# A helical minibinder on a secreted Cytophagales protein

The surface that this binder covers, on a secreted protein from Cytophagales, is a patch of nonpolar and aromatic side chains, mostly on strands, bordered by loops rich in acidic residues. The 73-residue minibinder lays its first helix across the patch.

Target sequence: MMHPLVILYVWLLGAVPAPEAAPLPAARDICQLKGSVYVTDNPQEAHFRVYIEEYESSAKLLVYSEENRLFADQPGLWHFTDKPAFANFKIYLAESRAFADFTIAYTDVASFAGCR

Starting binder: QSNAAMRRRLFTFFYFGLYVFLKRQGGSEEARALLEEFRQEAKQYLEQNPDASEAEVRAFFEQLKQRLERRVQ

The two are predicted to dock like this:
């Protein structure tokens, strides 16, 4: 009574859905984050918890907010969207640095965006 | 650093804090009007209070941001 049950339909699982959004960077590569971002109220839904610094010198990453998603094409250029399905990644705004995965500060100069 | 640098820093911090809050609410036309209101009231405050301390400017911008946030909740 033995079945080699199994074998062939493992290959049918090659139909794994392709990701529709850019892959999330590794936690150590937060310096490459760009594109559309959704701010969630649920930390469990977020890919990153982020603390907003007042001082640029205290932040790991400077963020320039782009109004048009197509312009958010370099590290630190973020387009804030209200549509989670269009976001490349999701963040939760932490109330303290201790709860955050990394820190950002806003800049009004796009060429300053990115990691310091 | 100068008063100008401090004021730009605080304005950027609170303005973009409000911007992100409003983007999450989904009302883009209302968001634009509220952001313009923030800008106008912040400008007026700074012009009328050239000697305001950092603490005073922070308190005003924080209260202004919170007031505008409540109008969309």

All structures and binding effects described here are computed predictions, not experimental observations. Each mutant is made from, and compared with, the best design so far, called the baseline. Changes are always to the binder.

## 1. F13→Y

F13, in the binder's first helix, rests against target I52, E53 and E54. F13→Y presumably leaves the binder on par with the baseline in binding, and is not kept. Tyrosine meets the same residues, suggesting that the ring does the work and the hydroxyl adds little.

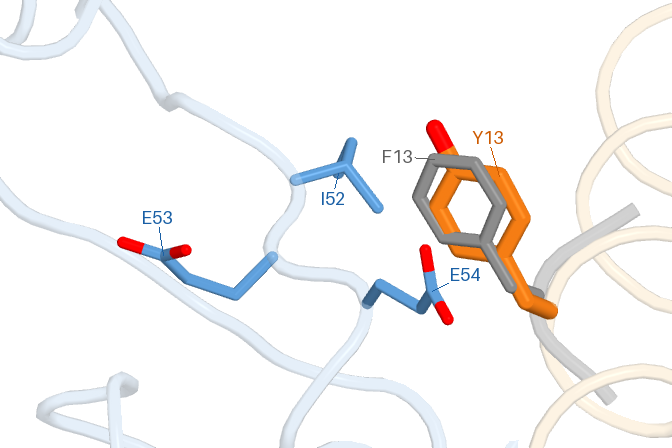
F13→Y beside target I52, E53 and E54, with the old side chain gray, the new one orange and target residues blue. Only one of the repeated predictions is pictured each time, with dashes for its possible hydrogen bonds; some don't hold up in repeat predictions, and the text doesn't count them.

## 2. V20→T

Binder V20, further along that helix, lies against target F80 and Y106. Under V20→T, predicted affinity goes down sharply. The mutant has no reliable placement on the target. Threonine is close to valine in shape, so the likely cost is a hydroxyl buried among aromatic rings.

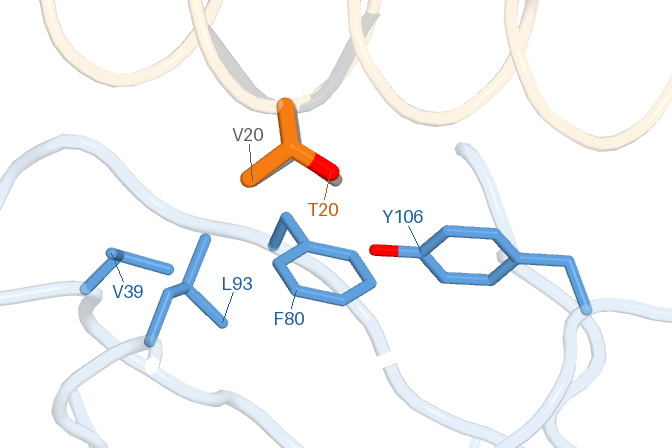
V20→T, overlaid on the baseline pose, with target V39, F80, L93 and Y106.

## 3. L10→Q

L10, in the first helix, only grazes target E54. The binder is modified through L10→Q, and its predicted affinity falls steeply. No convincing bound arrangement emerges. So slight a contact does not explain the loss; leucine may instead support the binder's own fold.

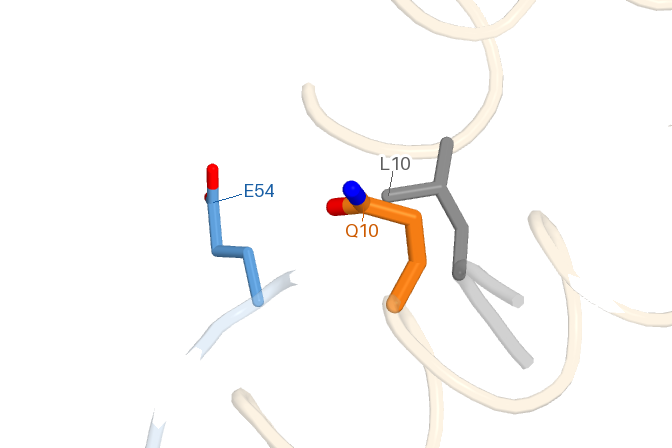
L10→Q near target E54.

## 4. F13→Y and R24→Y

Binder F13 touches target I52, E53 and E54. Binder R24, late in the first helix, lies against target V39, hydrogen-bonds to its backbone and forms a salt bridge with target D41. For the F13→Y, R24→Y mutant, computed affinity declines greatly, and the binding geometry becomes uncertain. Since F13→Y alone is neutral, the damage probably comes from losing the arginine's charge pairing and hydrogen bond.

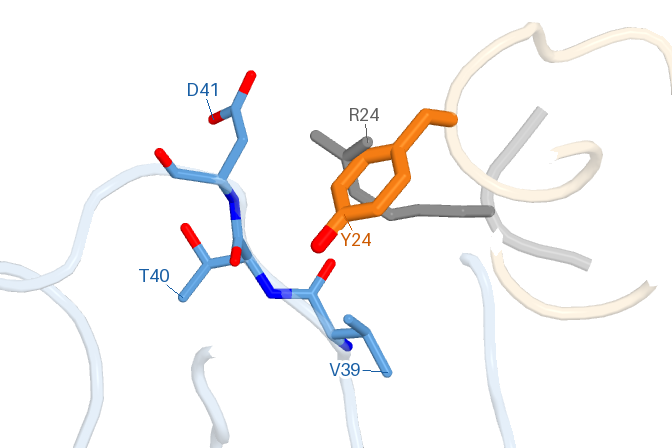
R24→Y with target V39, T40 and D41.

## 5. F11→I and Y19→L

In the binder's first helix, F11 has no lasting contact with the target, while Y19 leans on target E67 and F80. Together, F11→I and Y19→L are predicted to make the binder far superior to the baseline, and both are carried forward.

I11 also stays out of the interface, and L19 meets target S65 and F80. Nearby, binder Y15 gains target Y106, and binder F16 trades target S65 for I52 and F80. The helix may be settling more closely onto the nonpolar patch, though neither change can be credited alone.

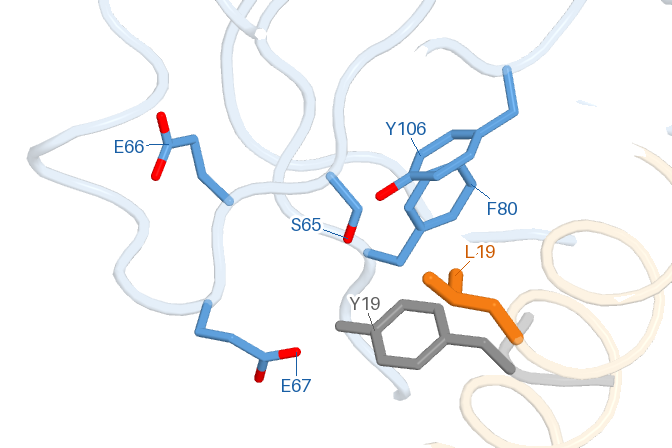
Y19→L with target S65, E66, E67, F80 and Y106.

## 6. T12→N

In the new baseline, T12 of the first helix just brushes target Y106 and D108. Under T12→N, modelled affinity goes up substantially, and this mutant becomes the baseline.

N12 sits firmly against both residues. Binder F16 gains target A105 and binder V20 gains target L93, while binder L19 leaves target S65. Asparagine's longer reach probably suits this polar edge and helps seat the rest of the helix.

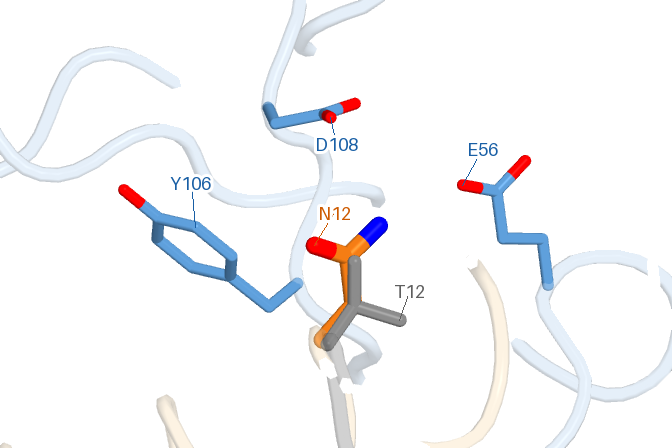
T12→N with target E56, Y106 and D108.

## 7. L19→E

Binder L19 rests on target F80. With L19→E, expected affinity falls a long way. The glutamate hydrogen-bonds to target S65 but lies close to target E67, and binder F16 loses target A105. Charge repulsion and lost nonpolar packing apparently outweigh the new bond.

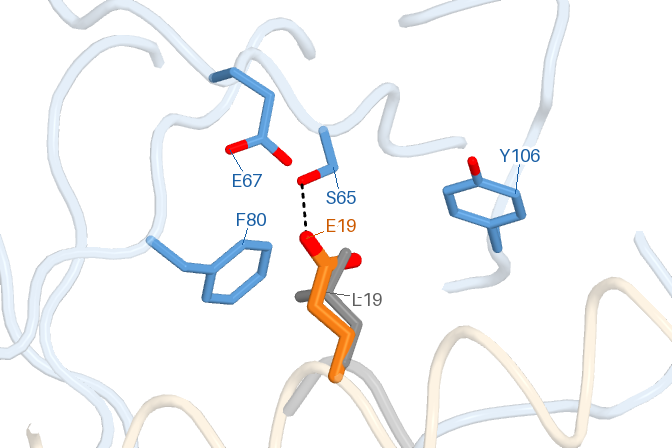
L19→E with target S65, E67, F80 and Y106.

## 8. F16→M

Binder F16 occupies the middle of the patch, among target I52, V63, F80, I104, A105 and Y106. For the F16→M mutant, predicted affinity holds steady, and the baseline stands.

Methionine retains target I52, F80 and Y106. Binder V20 gains target I52, while binder R32 loses its salt bridge to target E67. A long, flexible nonpolar chain seems to fill the site adequately.

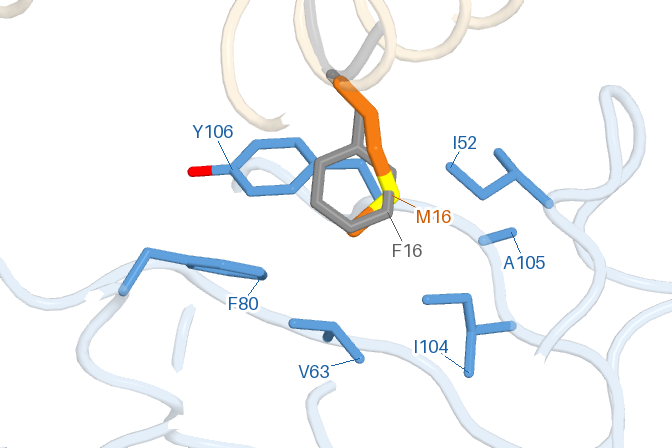
F16→M among target I52, V63, F80, I104, A105 and Y106.

## 9. F13→Y and L19→I

Binder F13 lies along target I52, E53 and E54, and binder L19 on target F80. F13→Y with L19→I presumably leaves binding level with the baseline, and neither is adopted. Y13 keeps the same partners, while I19 touches target Y106 as well as F80. Both changes preserve side-chain character, which may explain the tolerance.

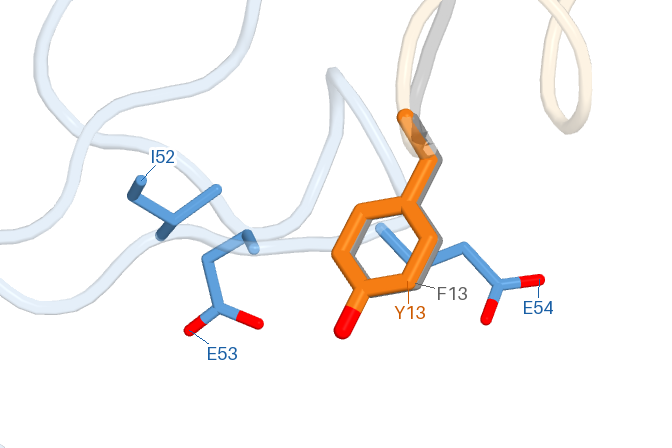
F13→Y in the double mutant, with target I52, E53 and E54.

## 10. R9→L

Binder R9, early in the first helix, lies across target E54 and Y55, forming a salt bridge with the former and a hydrogen bond with the latter. Under R9→L, computed affinity drops heavily, and the binder finds no well-defined position. Leucine can make neither polar interaction, so this end of the helix probably loses an anchor.

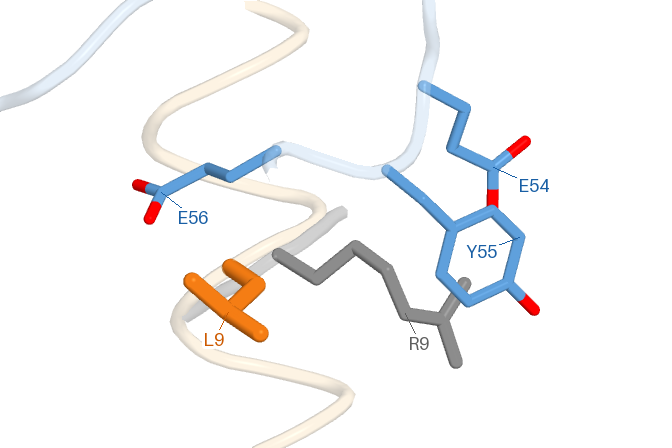
R9→L, overlaid on the baseline pose, with target E54, Y55 and E56.

## 11. R24→K

Binder R24 touches target V39 and pairs with target D41. The binder is altered through R24→K, and its predicted affinity is essentially unchanged, so arginine stays. Lysine reproduces both contacts, suggesting that a positive charge on a long chain is what matters here.

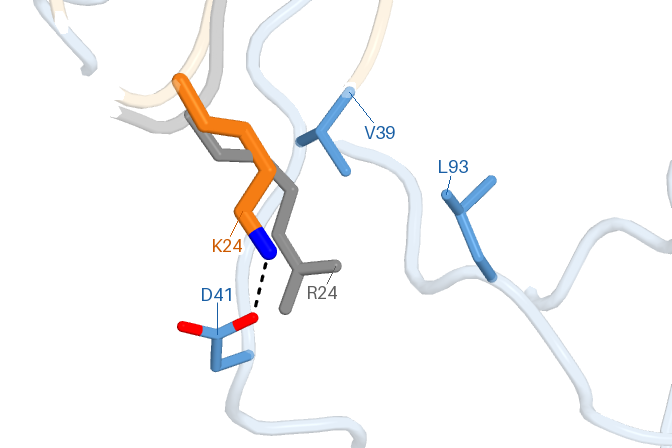
R24→K with target V39, D41 and L93.

## 12. N12→G and R32→W

Binder N12 sits against target Y106 and D108, and R32, in the second helix, forms a salt bridge with target E67. For the N12→G, R32→W mutant, modelled affinity declines sharply.

G12 scarcely reaches target Y106, and W32 touches target E67 without balancing its charge. Binder K23 also loses its bridge to E67, and binder F16 loses target A105. Lost packing, lost charge pairing and glycine's tendency to loosen helices could all contribute.

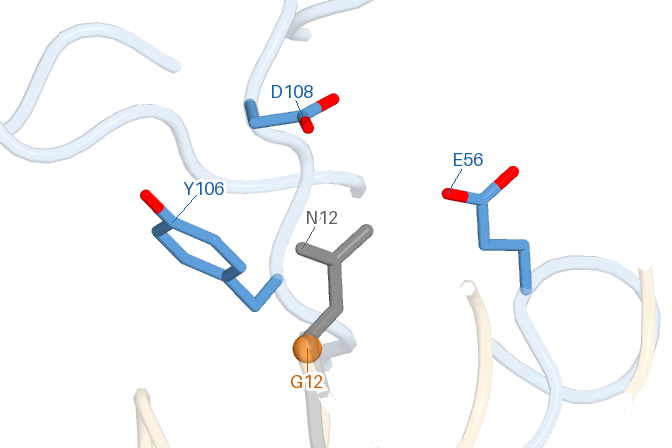
N12→G with target E56, Y106 and D108.

## 13. E54→D

The binder's E54, in its third helix, lies near the like charge of the target's own E54. E54→D is predicted to make the binder far inferior to the baseline. No dependable pose results, and the contacts do not explain why. Aspartate keeps the charge but is shorter and less favorable in helices, which may disturb the local structure.

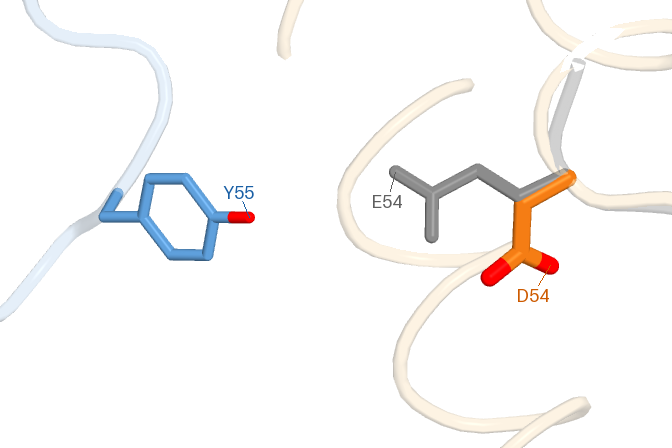
Binder E54→D, overlaid on the baseline pose, with target Y55.

## 14. R8→K and E54→A

R8, in the first helix, forms a salt bridge with target D108, while binder E54 neighbors target E54. Under R8→K and E54→A, expected affinity goes down steeply, and the complex is poorly defined. Lysine may reach D108 less well, or the binder's glutamate may have a structural role; the effects cannot be separated.

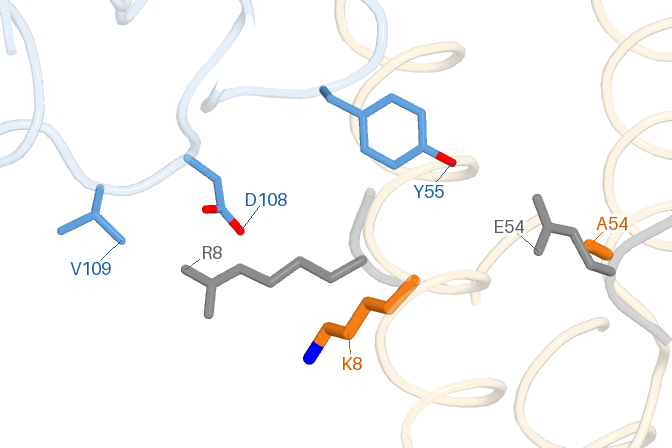
Binder R8→K and E54→A, overlaid on the baseline pose, with target Y55, D108 and V109.

## 15. F16→V and G27→L

Binder F16 fills the nonpolar center, and G27, in the loop after the first helix, makes a backbone hydrogen bond to target D82. With F16→V and G27→L, predicted affinity falls greatly.

V16 only skims target Y106, L27 has no stable partner, and binder K23 loses its bridge to target E67. Valine is probably too short, and the loop may need glycine's flexibility, but the share of each is unknown.

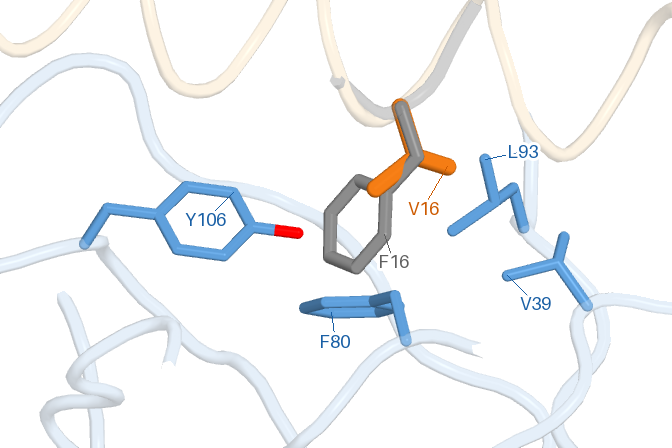
F16→V, with the baseline overlaid on the mutant's pose, near target V39, F80, L93 and Y106.

## 16. Q1→L

Q1, at the binder's amino terminus, makes glancing contact with target Y55. For the Q1→L mutant, computed affinity holds steady, and the change is not kept. Leucine makes no persistent contact, so this position appears to contribute little.

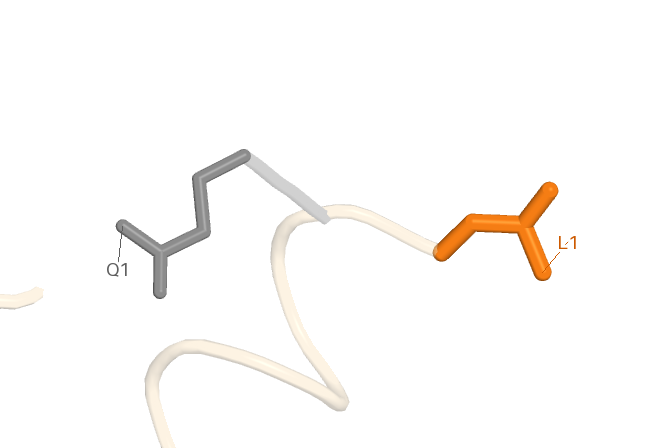
Q1→L, with the baseline overlaid on the mutant's pose and no target residue near enough to draw.

## 17. F13→V and Y15→H

Binder F13 spans target I52, E53 and E54, and binder Y15 rests on target Y106. F13→V with Y15→H presumably makes binding inferior to that of the baseline.

V13 reaches only target E54, whereas H15 keeps target Y106. Binder F16 loses target V63 and A105, and binder V20 loses target F80. The missing ring at position 13 may loosen the central packing, although histidine could share the responsibility.

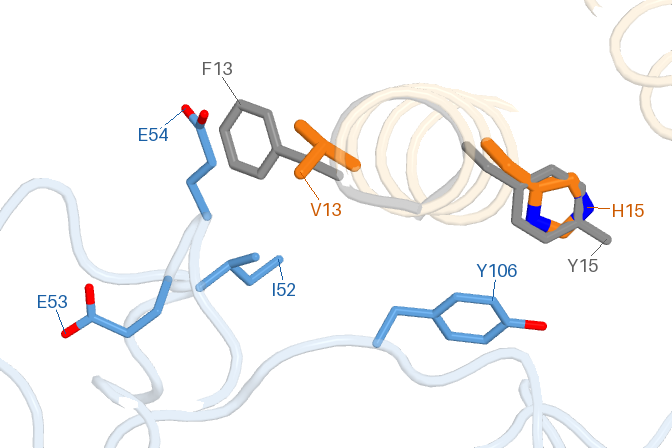
F13→V and Y15→H with target I52, E53, E54 and Y106.

## 18. F16→H

Binder F16 is surrounded by target I52, V63, F80, I104, A105 and Y106. Under F16→H, modelled affinity goes down sharply. The binder adopts a different pose, in which histidine touches target I52, F80 and L93 and hydrogen-bonds to Y106. Since methionine is tolerated, the site seems to need nonpolar bulk more than a ring.

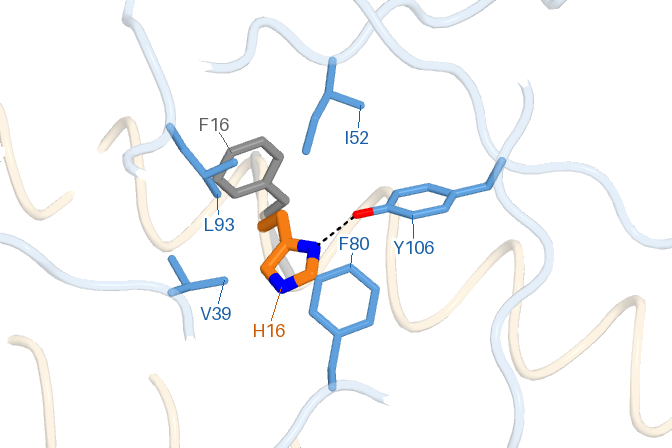
F16→H, with the baseline overlaid on the mutant's pose, near target V39, I52, F80, L93 and Y106.

## 19. L10→M and L19→I

Binder L10 lightly touches target E54, and binder L19 lies on target F80. The binder is modified through L10→M and L19→I, and its predicted affinity falls.

M10 still only grazes target E54, and I19 meets target F80 and Y106, so the contacts offer no explanation. L19→I is tolerated in mutant 9, which casts suspicion on L10→M without isolating it.

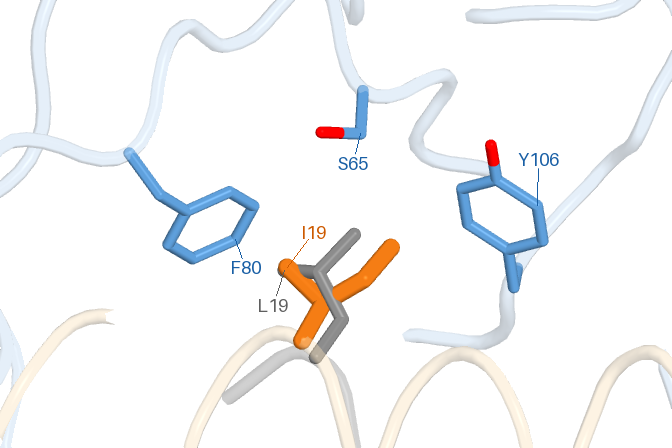
L19→I with target S65, F80 and Y106.

## The resulting design

The best design is mutant 6, which carries F11→I, T12→N and Y19→L. It is predicted to bind far better than the starting binder, and its interface is modelled with confidence.

Final binder: QSNAAMRRRLINFFYFGLLVFLKRQGGSEEARALLEEFRQEAKQYLEQNPDASEAEVRAFFEQLKQRLERRVQ

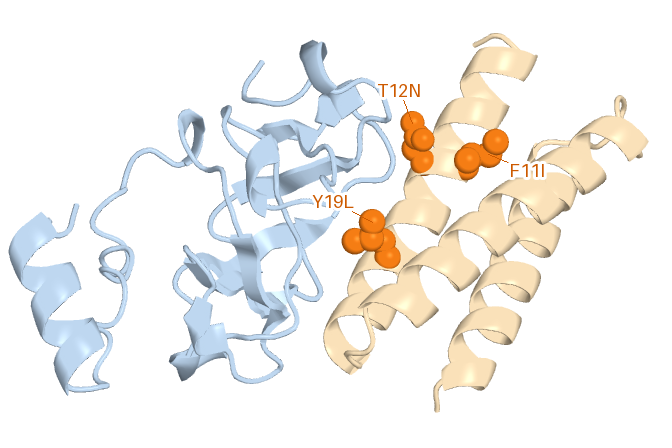
The final complex, with the target pale blue, the binder pale orange and the side chains from F11→I, T12→N and Y19→L as orange spheres.

## What this target wants

The predictions favor a helix with a nonpolar center and positively charged flanks. Binder position 16 needs a large nonpolar side chain, phenylalanine or methionine, against target I52, F80 and Y106. Around it, the preferred residues are phenylalanine or tyrosine at 13, valine at 20, and leucine or perhaps isoleucine at 19, with leucine's benefit seen only alongside isoleucine at 11. Binder N12 and Y15 cover target Y106.

At the acidic border, binder R8 pairs with target D108, R9 and R58 with target E54, K23 and R32 with target E67, and arginine or lysine at 24 with target D41. The evidence that charge matters is clearest at positions 9 and 24.

The predictions argue against removing those charges, placing polar side chains at 16 or 20, or putting an acid at 19. Small residues at 12, 13 and 16 and the loss of G27 also fare poorly, though only tested in double mutants. Binder L10 and E54 are best left alone, even though their contacts with the target look slight or unfavorable.